Nanobody changes at a charged and greasy face of a plant proteinase inhibitor

The target is a proteinase inhibitor from flowering plants (Mesangiospermae), possibly one domain of a longer protein, and the binder is a nanobody. The site poses a mixed chemical problem. Its strands offer a greasy patch, I36, L38, V57 and W54, while charged residues crowd around it: acidic E20, D34, D47 and D51, and basic K23, R49 and R52. A binder must bury the first group and pair with the second without setting like charges against each other. All structures and binding outcomes described here are computed, and none has been measured.

Target sequence: MSGCPVGKNSWPELVGKDGEGAKTTIERENSNVDAIVLLDGTPVTRDFRCDRVWVWVDSNGHVVRPPTIG

Starting nanobody sequence: EVQLAESGGGLVEPGGSLRLSCAASGRTDRIYQMGWGRQAPGKQRELVATITRRGNTDYVDSVKGRFTISRDNAKNTVYLQMNSLKPEDTAVYYCNALVPTPTGIAKYSWGQGTQVTVSS

This is the structural model for those sequences.
Amino acid sequence: MSGCPVGKNSWPELVGKDGEGAKTTIERENSNVDAIVLLDGTPVTRDFRCDRVWVWVDSNGHVVRPPTIG
Amino acid sequence: EVQLAESGGGLVEPGGSLRLSCAASGRTDRIYQMGWGRQAPGKQRELVATITRRGNTDYVDSVKGRFTISRDNAKNTVYLQMNSLKPEDTAVYYCNALVPTPTGIAKYSWGQGTQVTVSS
Repeated sequence: MSGCPVGKNSWPELVGKDGEGAKTTIERENSNVDAIVLLDGTPVTRDFRCDRVWVWVDSNGHVVRPPTIG
Repeated sequence: EVQLAESGGGLVEPGGSLRLSCAASGRTDRIYQMGWGRQAPGKQRELVATITRRGNTDYVDSVKGRFTISRDNAKNTVYLQMNSLKPEDTAVYYCNALVPTPTGIAKYSWGQGTQVTVSS
């Protein structure tokens, strides 16, 4: 459970969409986060952050997991 | 393209302190976050500390309370203040930056590394 401010914190509707388009949508819908597009499997820190959304994509650039604040 | 140059490594006694610096140059306006990783002999590289462009920081548990990452935006430089150093902190320390590629998919850029040795 995060201690983040209330607001939209997950974008399951973006699975299958283009990663760059998903980033644009996320940052439009929550101006407090940076959405960062990464190839699925890229190493990242295990921290939790309220100002970040990882956008995991396949080799074709399509979102493979629901983008979520963390 | 981002270039990273580390400095500040050296030999220090247990309990001592060092401050590492990492100067970023090139397309620094696109950096999502910067940080430090380290690689000890015979081990895999691990992420140690990060600082986001919004200023939020995080650390691996083994260094919390001892290491502090900070940034000087005017110089495009991040620092790692390492206090209460232990022999197990001995490693090559690498600066990193998470940057977008032309396709929009972000990747890490890594520096050349600076050796930190903690030994009595």

In the starting model, the binder's CDR3 covers the greasy patch with L98 and I105, and A106 pairs backbone to backbone with the target's V37. Y32 in CDR1 rests on I36. CDR2 faces the charged loop: R54 forms a salt bridge with D34, N56 hydrogen-bonds to R49 and D51, and D58 lies uncomfortably close to D47, another acid.

The first design carries R54P, in CDR2. R54P against the working design, predicted binding: a tie. The arginine's salt bridge with the target's D34 and its contact with D51 disappear, and the proline rests against R49 instead. Proline has no charge to offer D34, so the new contact may offset the loss, or the salt bridge may count for little in this pose. The working design stays as it is.

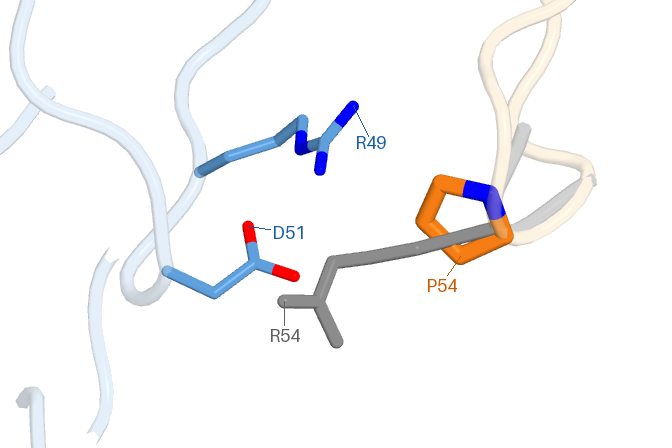
R54P in close-up, with the old binder laid onto the new pose: old side chain gray, new one orange, and the target's R49 and D51 blue. Here and below, any dashes link polar atoms that lie close in one sampled model; the discussion ignores those that don't recur across predictions.

The next design combines two CDR2 changes, T52S and R53S. Bearing both, the binder is predicted to hold the target with unchanged strength. Residue 52 makes only slight contact with the target's R49 and D51, as threonine or as serine. At 53, the arginine merely comes near D34, whereas the serine hydrogen-bonds to it. Serine is polar but uncharged, so it probably replaces a loose attraction with a modest bond. Neither change is kept.

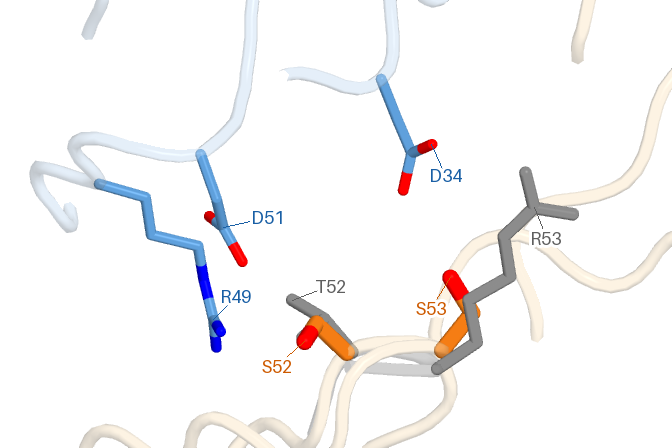
T52S and R53S in close-up, with the target's D34, R49 and D51.

Q33E, in CDR1, and I51W, in CDR2, come together in the following design. Under this pair, binding to the target is predicted to be better. Q33 only grazes the target's R52 and W54, while E33 forms a salt bridge with R52. Position 51 has no steady contact before or after. Nearby, R54 gains a hydrogen bond to the backbone of V33, though N56 loses its packing on R49 and Y108 its hydrogen bond to the backbone of P43. The new opposite-charge pair is the likeliest source of the gain, but the two changes are not separated. Both are carried forward.

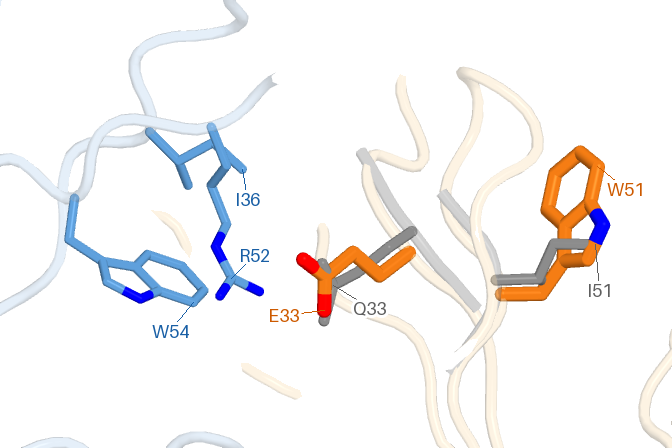
Q33E and I51W in close-up, with the target's I36, R52 and W54.

Another design joins N56A in CDR2 to T103Y and G104F in CDR3. The three changes against the working design, predicted binding: advantage to the working design. N56 hydrogen-bonds to the target's D51, and A56 only brushes R49 and D51. Y103 loses a slight contact with E20, while F104 gains packing on V37. R54 also drops a hydrogen bond to the backbone of N32. Alanine's side chain cannot hydrogen-bond, which may explain part of the loss, but the changes cannot be told apart. None is adopted.

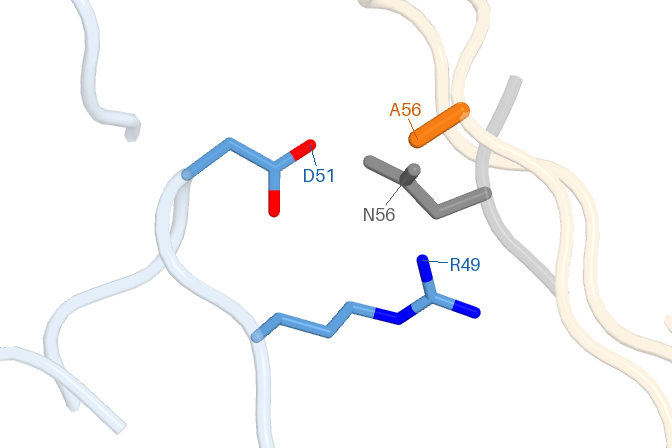
N56A in close-up, with the target's R49 and D51.

T52S now returns alone, in a binder that already has E33 and W51. Bearing T52S, the binder is predicted to hold the target more strongly. T52 packs on the target's R49, whereas S52 hydrogen-bonds to both R49 and D51. Around it, E33 adds a salt bridge with R49, and T50 gains hydrogen bonds to D47 and R49. Both side chains carry a hydroxyl, so the smaller size of serine may be what lets it settle between the two charged residues. The earlier tie, with R53S alongside and a different background, shows that the benefit depends on context. T52S is carried forward.

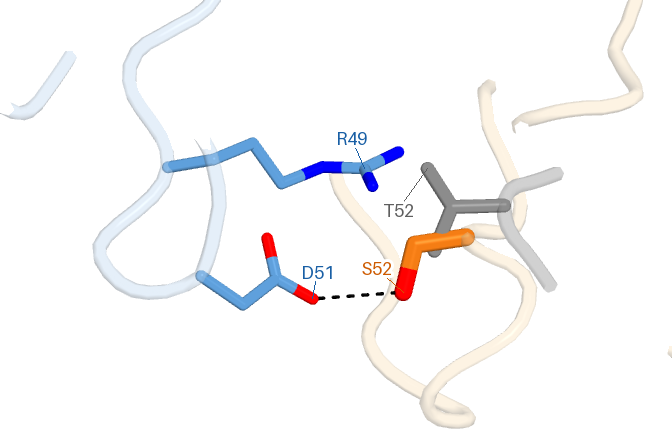
T52S in close-up, with the target's R49 and D51.

T101G lies in CDR3, at a position with no steady contact with the target. Under T101G, predicted binding is unaffected. Glycine touches nothing either, and the only recorded difference is a lost hydrogen bond between T50 and the target's D47. A side chain that does not reach the target has little to lose, which fits the tie. The working design keeps T101.

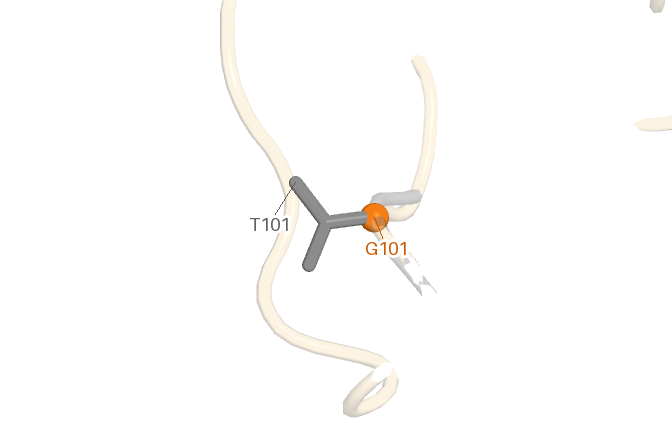
T101G in close-up, with no target residue close enough to be drawn.

The next design takes T50K and R54H in CDR2 with A106L in CDR3. The trio against the working design, predicted binding: a large advantage to the working design. Before the changes, T50 hydrogen-bonds to the target's D47 and R49, R54 pairs with D34 and bonds to the backbone of N32 and V33, and A106 pairs with the backbone of V37. Afterwards the model cannot place the binder reliably, so there are no new contacts to interpret. Lysine at 50 would bring a positive charge near R49, a plausible source of trouble, although D47 is also close. The blame cannot be divided among the three, and all are dropped.

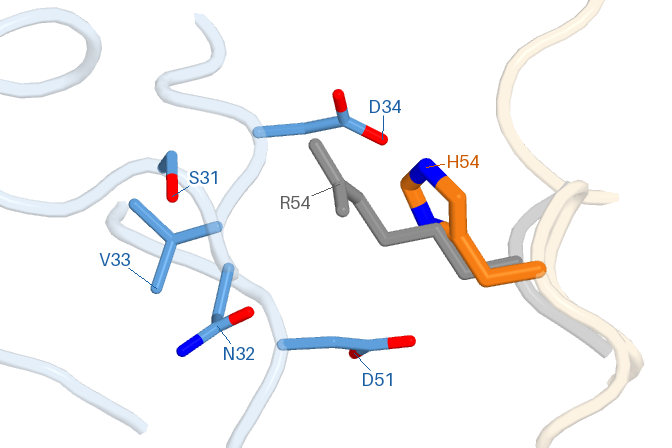
R54H in close-up, with the variant laid onto the earlier design's pose, and the target's S31, N32, V33, D34 and D51.

E33R in CDR1 is then joined by S52I and R54K in CDR2. Bearing these changes, the binder is predicted to hold the target far less strongly. E33 bridges the target's R49 and R52, S52 hydrogen-bonds to R49 and D51, and R54 holds D34. The variant again has no dependable pose. Arginine at 33 would set a positive charge against two target arginines, and that repulsion is a reasonable suspect, though not an isolated one. The working design is unchanged.

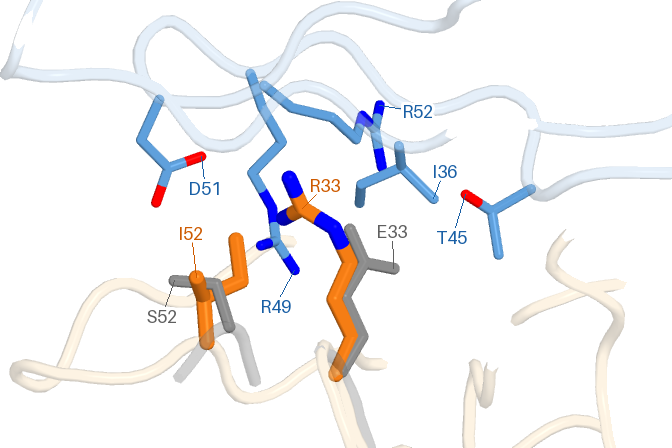
E33R and S52I in close-up, with the variant laid onto the earlier design's pose, and the target's I36, T45, R49, D51 and R52.

W51Y tests the CDR2 position that changed alongside residue 33. Under W51Y, predicted binding is unaffected. W51 only skims the target's R49, and Y51 has no steady contact. T50 loses its hydrogen bond to D47, and Y108 loses one to the backbone of T45. One aromatic ring replaces another at a position that hardly meets the target, so a tie is unsurprising. W51 stays.

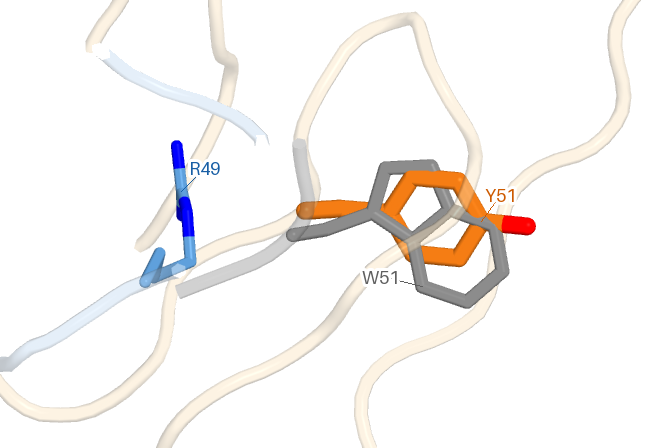
W51Y in close-up, with the target's R49.

Three neighbors in CDR2 change next: S52V, R53Y and R54Q. The set against the working design, predicted binding: a large advantage to the working design. S52 hydrogen-bonds to the target's R49 and D51, while R53 and R54 both form salt bridges with D34. With the changes, no trustworthy placement emerges. The set removes both positive charges facing D34, which probably hurts, but S52V may contribute as well. R54P and R53S each tied earlier, in a binder where these arginines made fewer contacts. None of the three is kept.

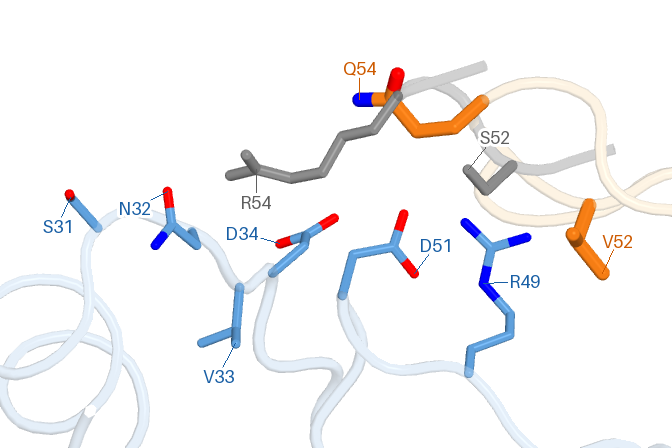
S52V and R54Q in close-up, with the target's S31, N32, V33, D34, R49 and D51.

E33Y in CDR1 comes with I105W in CDR3. Bearing both, the binder is predicted to hold the target far less strongly, this time with contacts that can be read. Y33 packs on the target's I36, R49 and R52 but gives up the salt bridges to both arginines. W105 spreads over V37, L39, V57, S59 and G61, where I105 packs on L38 and V57. T50 loses its hydrogen bonds to D47 and R49. Tyrosine lacks the negative charge that pairs with the arginines, so wider packing may not repay that loss. The larger ring at 105 could also be at fault. Both changes are set aside.

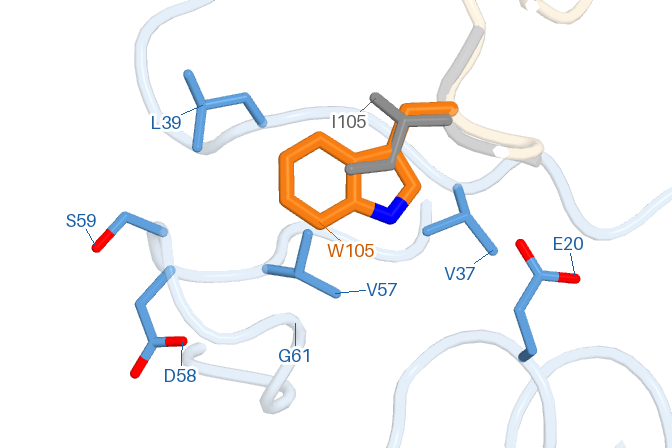
I105W in close-up, with the target's E20, V37, L39, V57, D58, S59 and G61.

K107R falls in CDR3, beside the greasy patch. Under K107R, predicted binding is unaffected. K107 makes a slight contact with the target's L38, R107 makes none that lasts, and T50 loses its hydrogen bond to D47. The change preserves the positive charge at a place with little contact, which fits the tie. K107 remains.

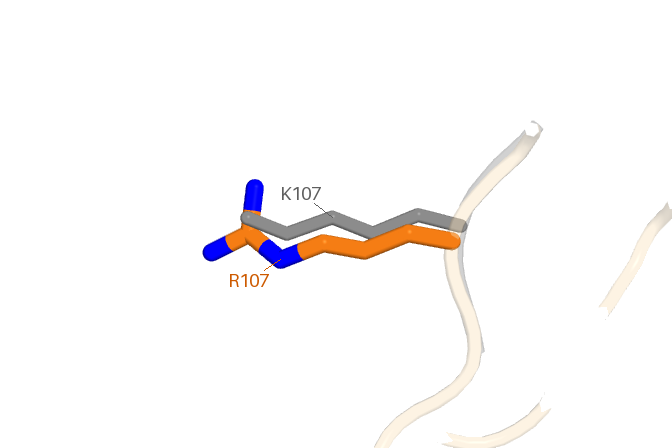
K107R in close-up, with no target residue close enough to be drawn.

D58Q addresses the acid that sits beside the target's D47 at the edge of CDR2. D58Q against the working design, predicted binding: a tie. D58 packs on D47 despite the shared negative charge, and Q58 lightly touches D47, F48 and R49. Removing the repulsion should help, but the firmer packing is lost too, and the two may cancel. D58 stays in place.

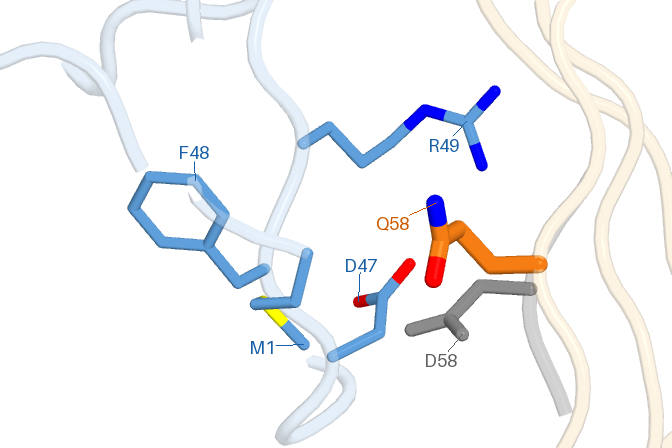
D58Q in close-up, with the target's M1, D47, F48 and R49.

P100R changes a CDR3 residue that has no steady contact with the target. Bearing P100R, the binder is predicted to hold the target more strongly. R100 forms a salt bridge with E20 on the target's helix, although R53 now lies near K23, a like charge. Since this is a single change, the gain belongs to it, and the new opposite-charge pair is the likely reason. P100R is carried forward.

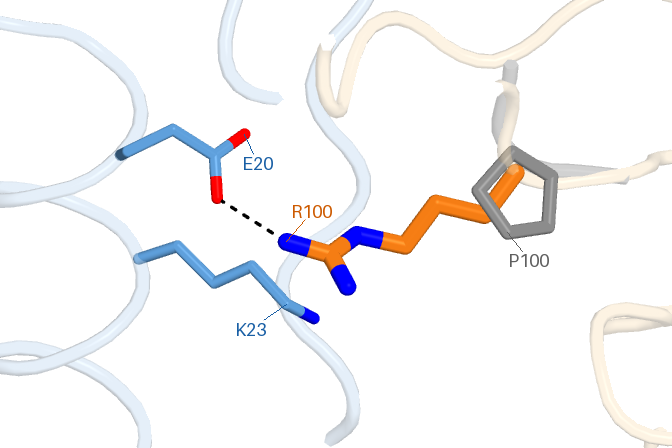
P100R in close-up, with the target's E20 and K23.

The next design has N56S and D58S in CDR2 and T101G in CDR3. Under these changes, binding to the target is predicted to be better. S56 keeps its backbone hydrogen bond to the target's R49, and its side chain bonds to both R49 and D51, where N56 reaches D51 alone. S58 packs on D47 without the like charge. G101 still touches nothing, R100 adds packing on K23, and L47 loses contact with D47. Small, neutral, polar serines seem to suit this charged loop. T101G alone tied earlier, so the serines are the likelier source, but their shares are unknown. All three are carried forward.

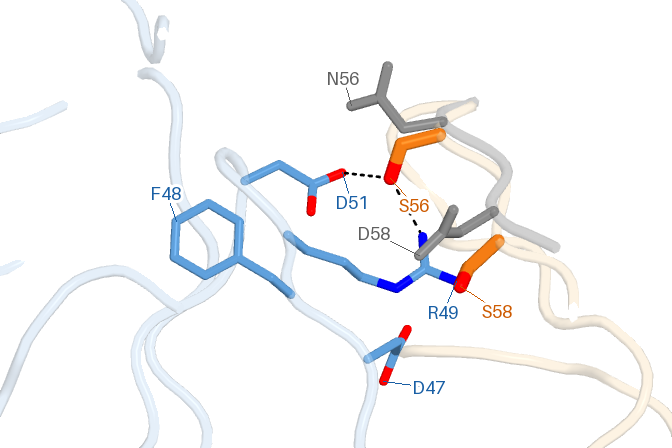
N56S and D58S in close-up, with the target's D47, F48, R49 and D51.

Y32W in CDR1 is paired with S58Y in CDR2. The pair against the working design, predicted binding: a large advantage to the working design. Y32 hydrogen-bonds to the target's K23 and packs on D34 and I36, while W32 keeps only the packing on I36. Y58 packs on D47, as S58 does, and R100 loses its packing on K23. The lost polar contact with K23 may matter, but the contacts do not fully explain so large a drop, and the changes are not separated. Neither is kept.

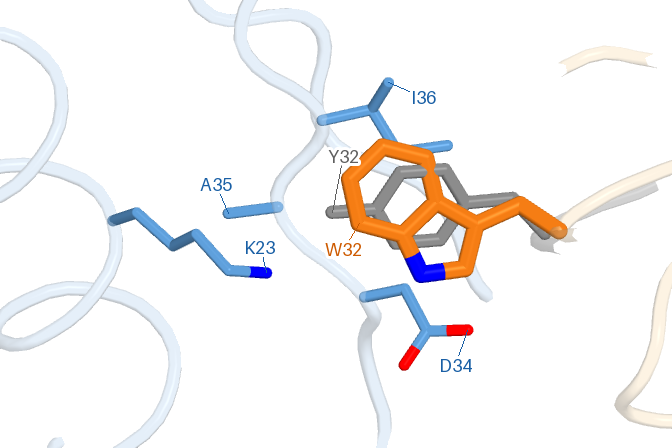
Y32W in close-up, with the target's K23, D34, A35 and I36.

The best design is therefore the one that carries Q33E, I51W, T52S, N56S, D58S, P100R and T101G. It is predicted to bind far more strongly than the starting nanobody, with a confidently modelled interface.

Final nanobody sequence: EVQLAESGGGLVEPGGSLRLSCAASGRTDRIYEMGWGRQAPGKQRELVATWSRRGSTSYVDSVKGRFTISRDNAKNTVYLQMNSLKPEDTAVYYCNALVRGPTGIAKYSWGQGTQVTVSS

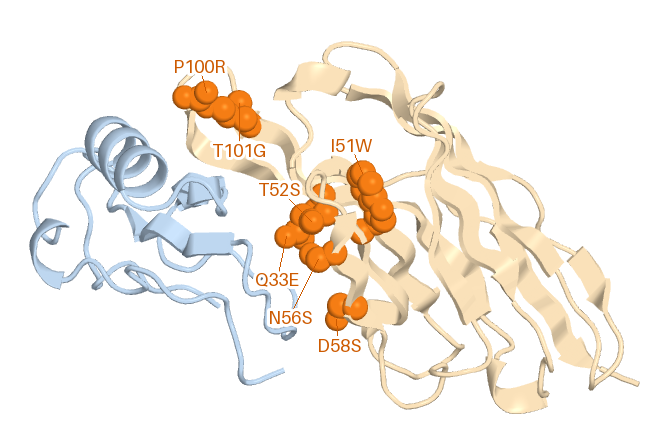
The whole final complex, with the target pale blue, the binder pale orange, and the side chains that differ from the start shown as orange spheres.

What this target wants, as far as the predictions show, is charge matched to charge around a modest greasy core. They favor an acid at binder position 33, facing the target's R49 and R52; the designs with arginine or tyrosine there fare far worse, though always with other changes present. They favor a positive side chain at 100 to meet E20, the clearest single gain along with serine at 52. Small hydroxyl side chains suit 52 and 56, beside R49 and D51, and serine at 58 avoids setting an acid against D47, although glutamine there only ties. Arginines at 53 and 54 pair with D34 in the final model. Their early replacements tie, and later ones appear only in groups that fail, so keeping them is prudent rather than proven. Y32, L98, I105 and A106 hold the center, and the predictions give no support for a larger ring at 32 or 105, again with the doubt that comes from paired changes. Positions 51, 101 and 107 meet the target little and tolerate the single swaps tried. Above all, the predictions advise against placing positive charge by R49 and R52, or trading a charge pair for broader packing.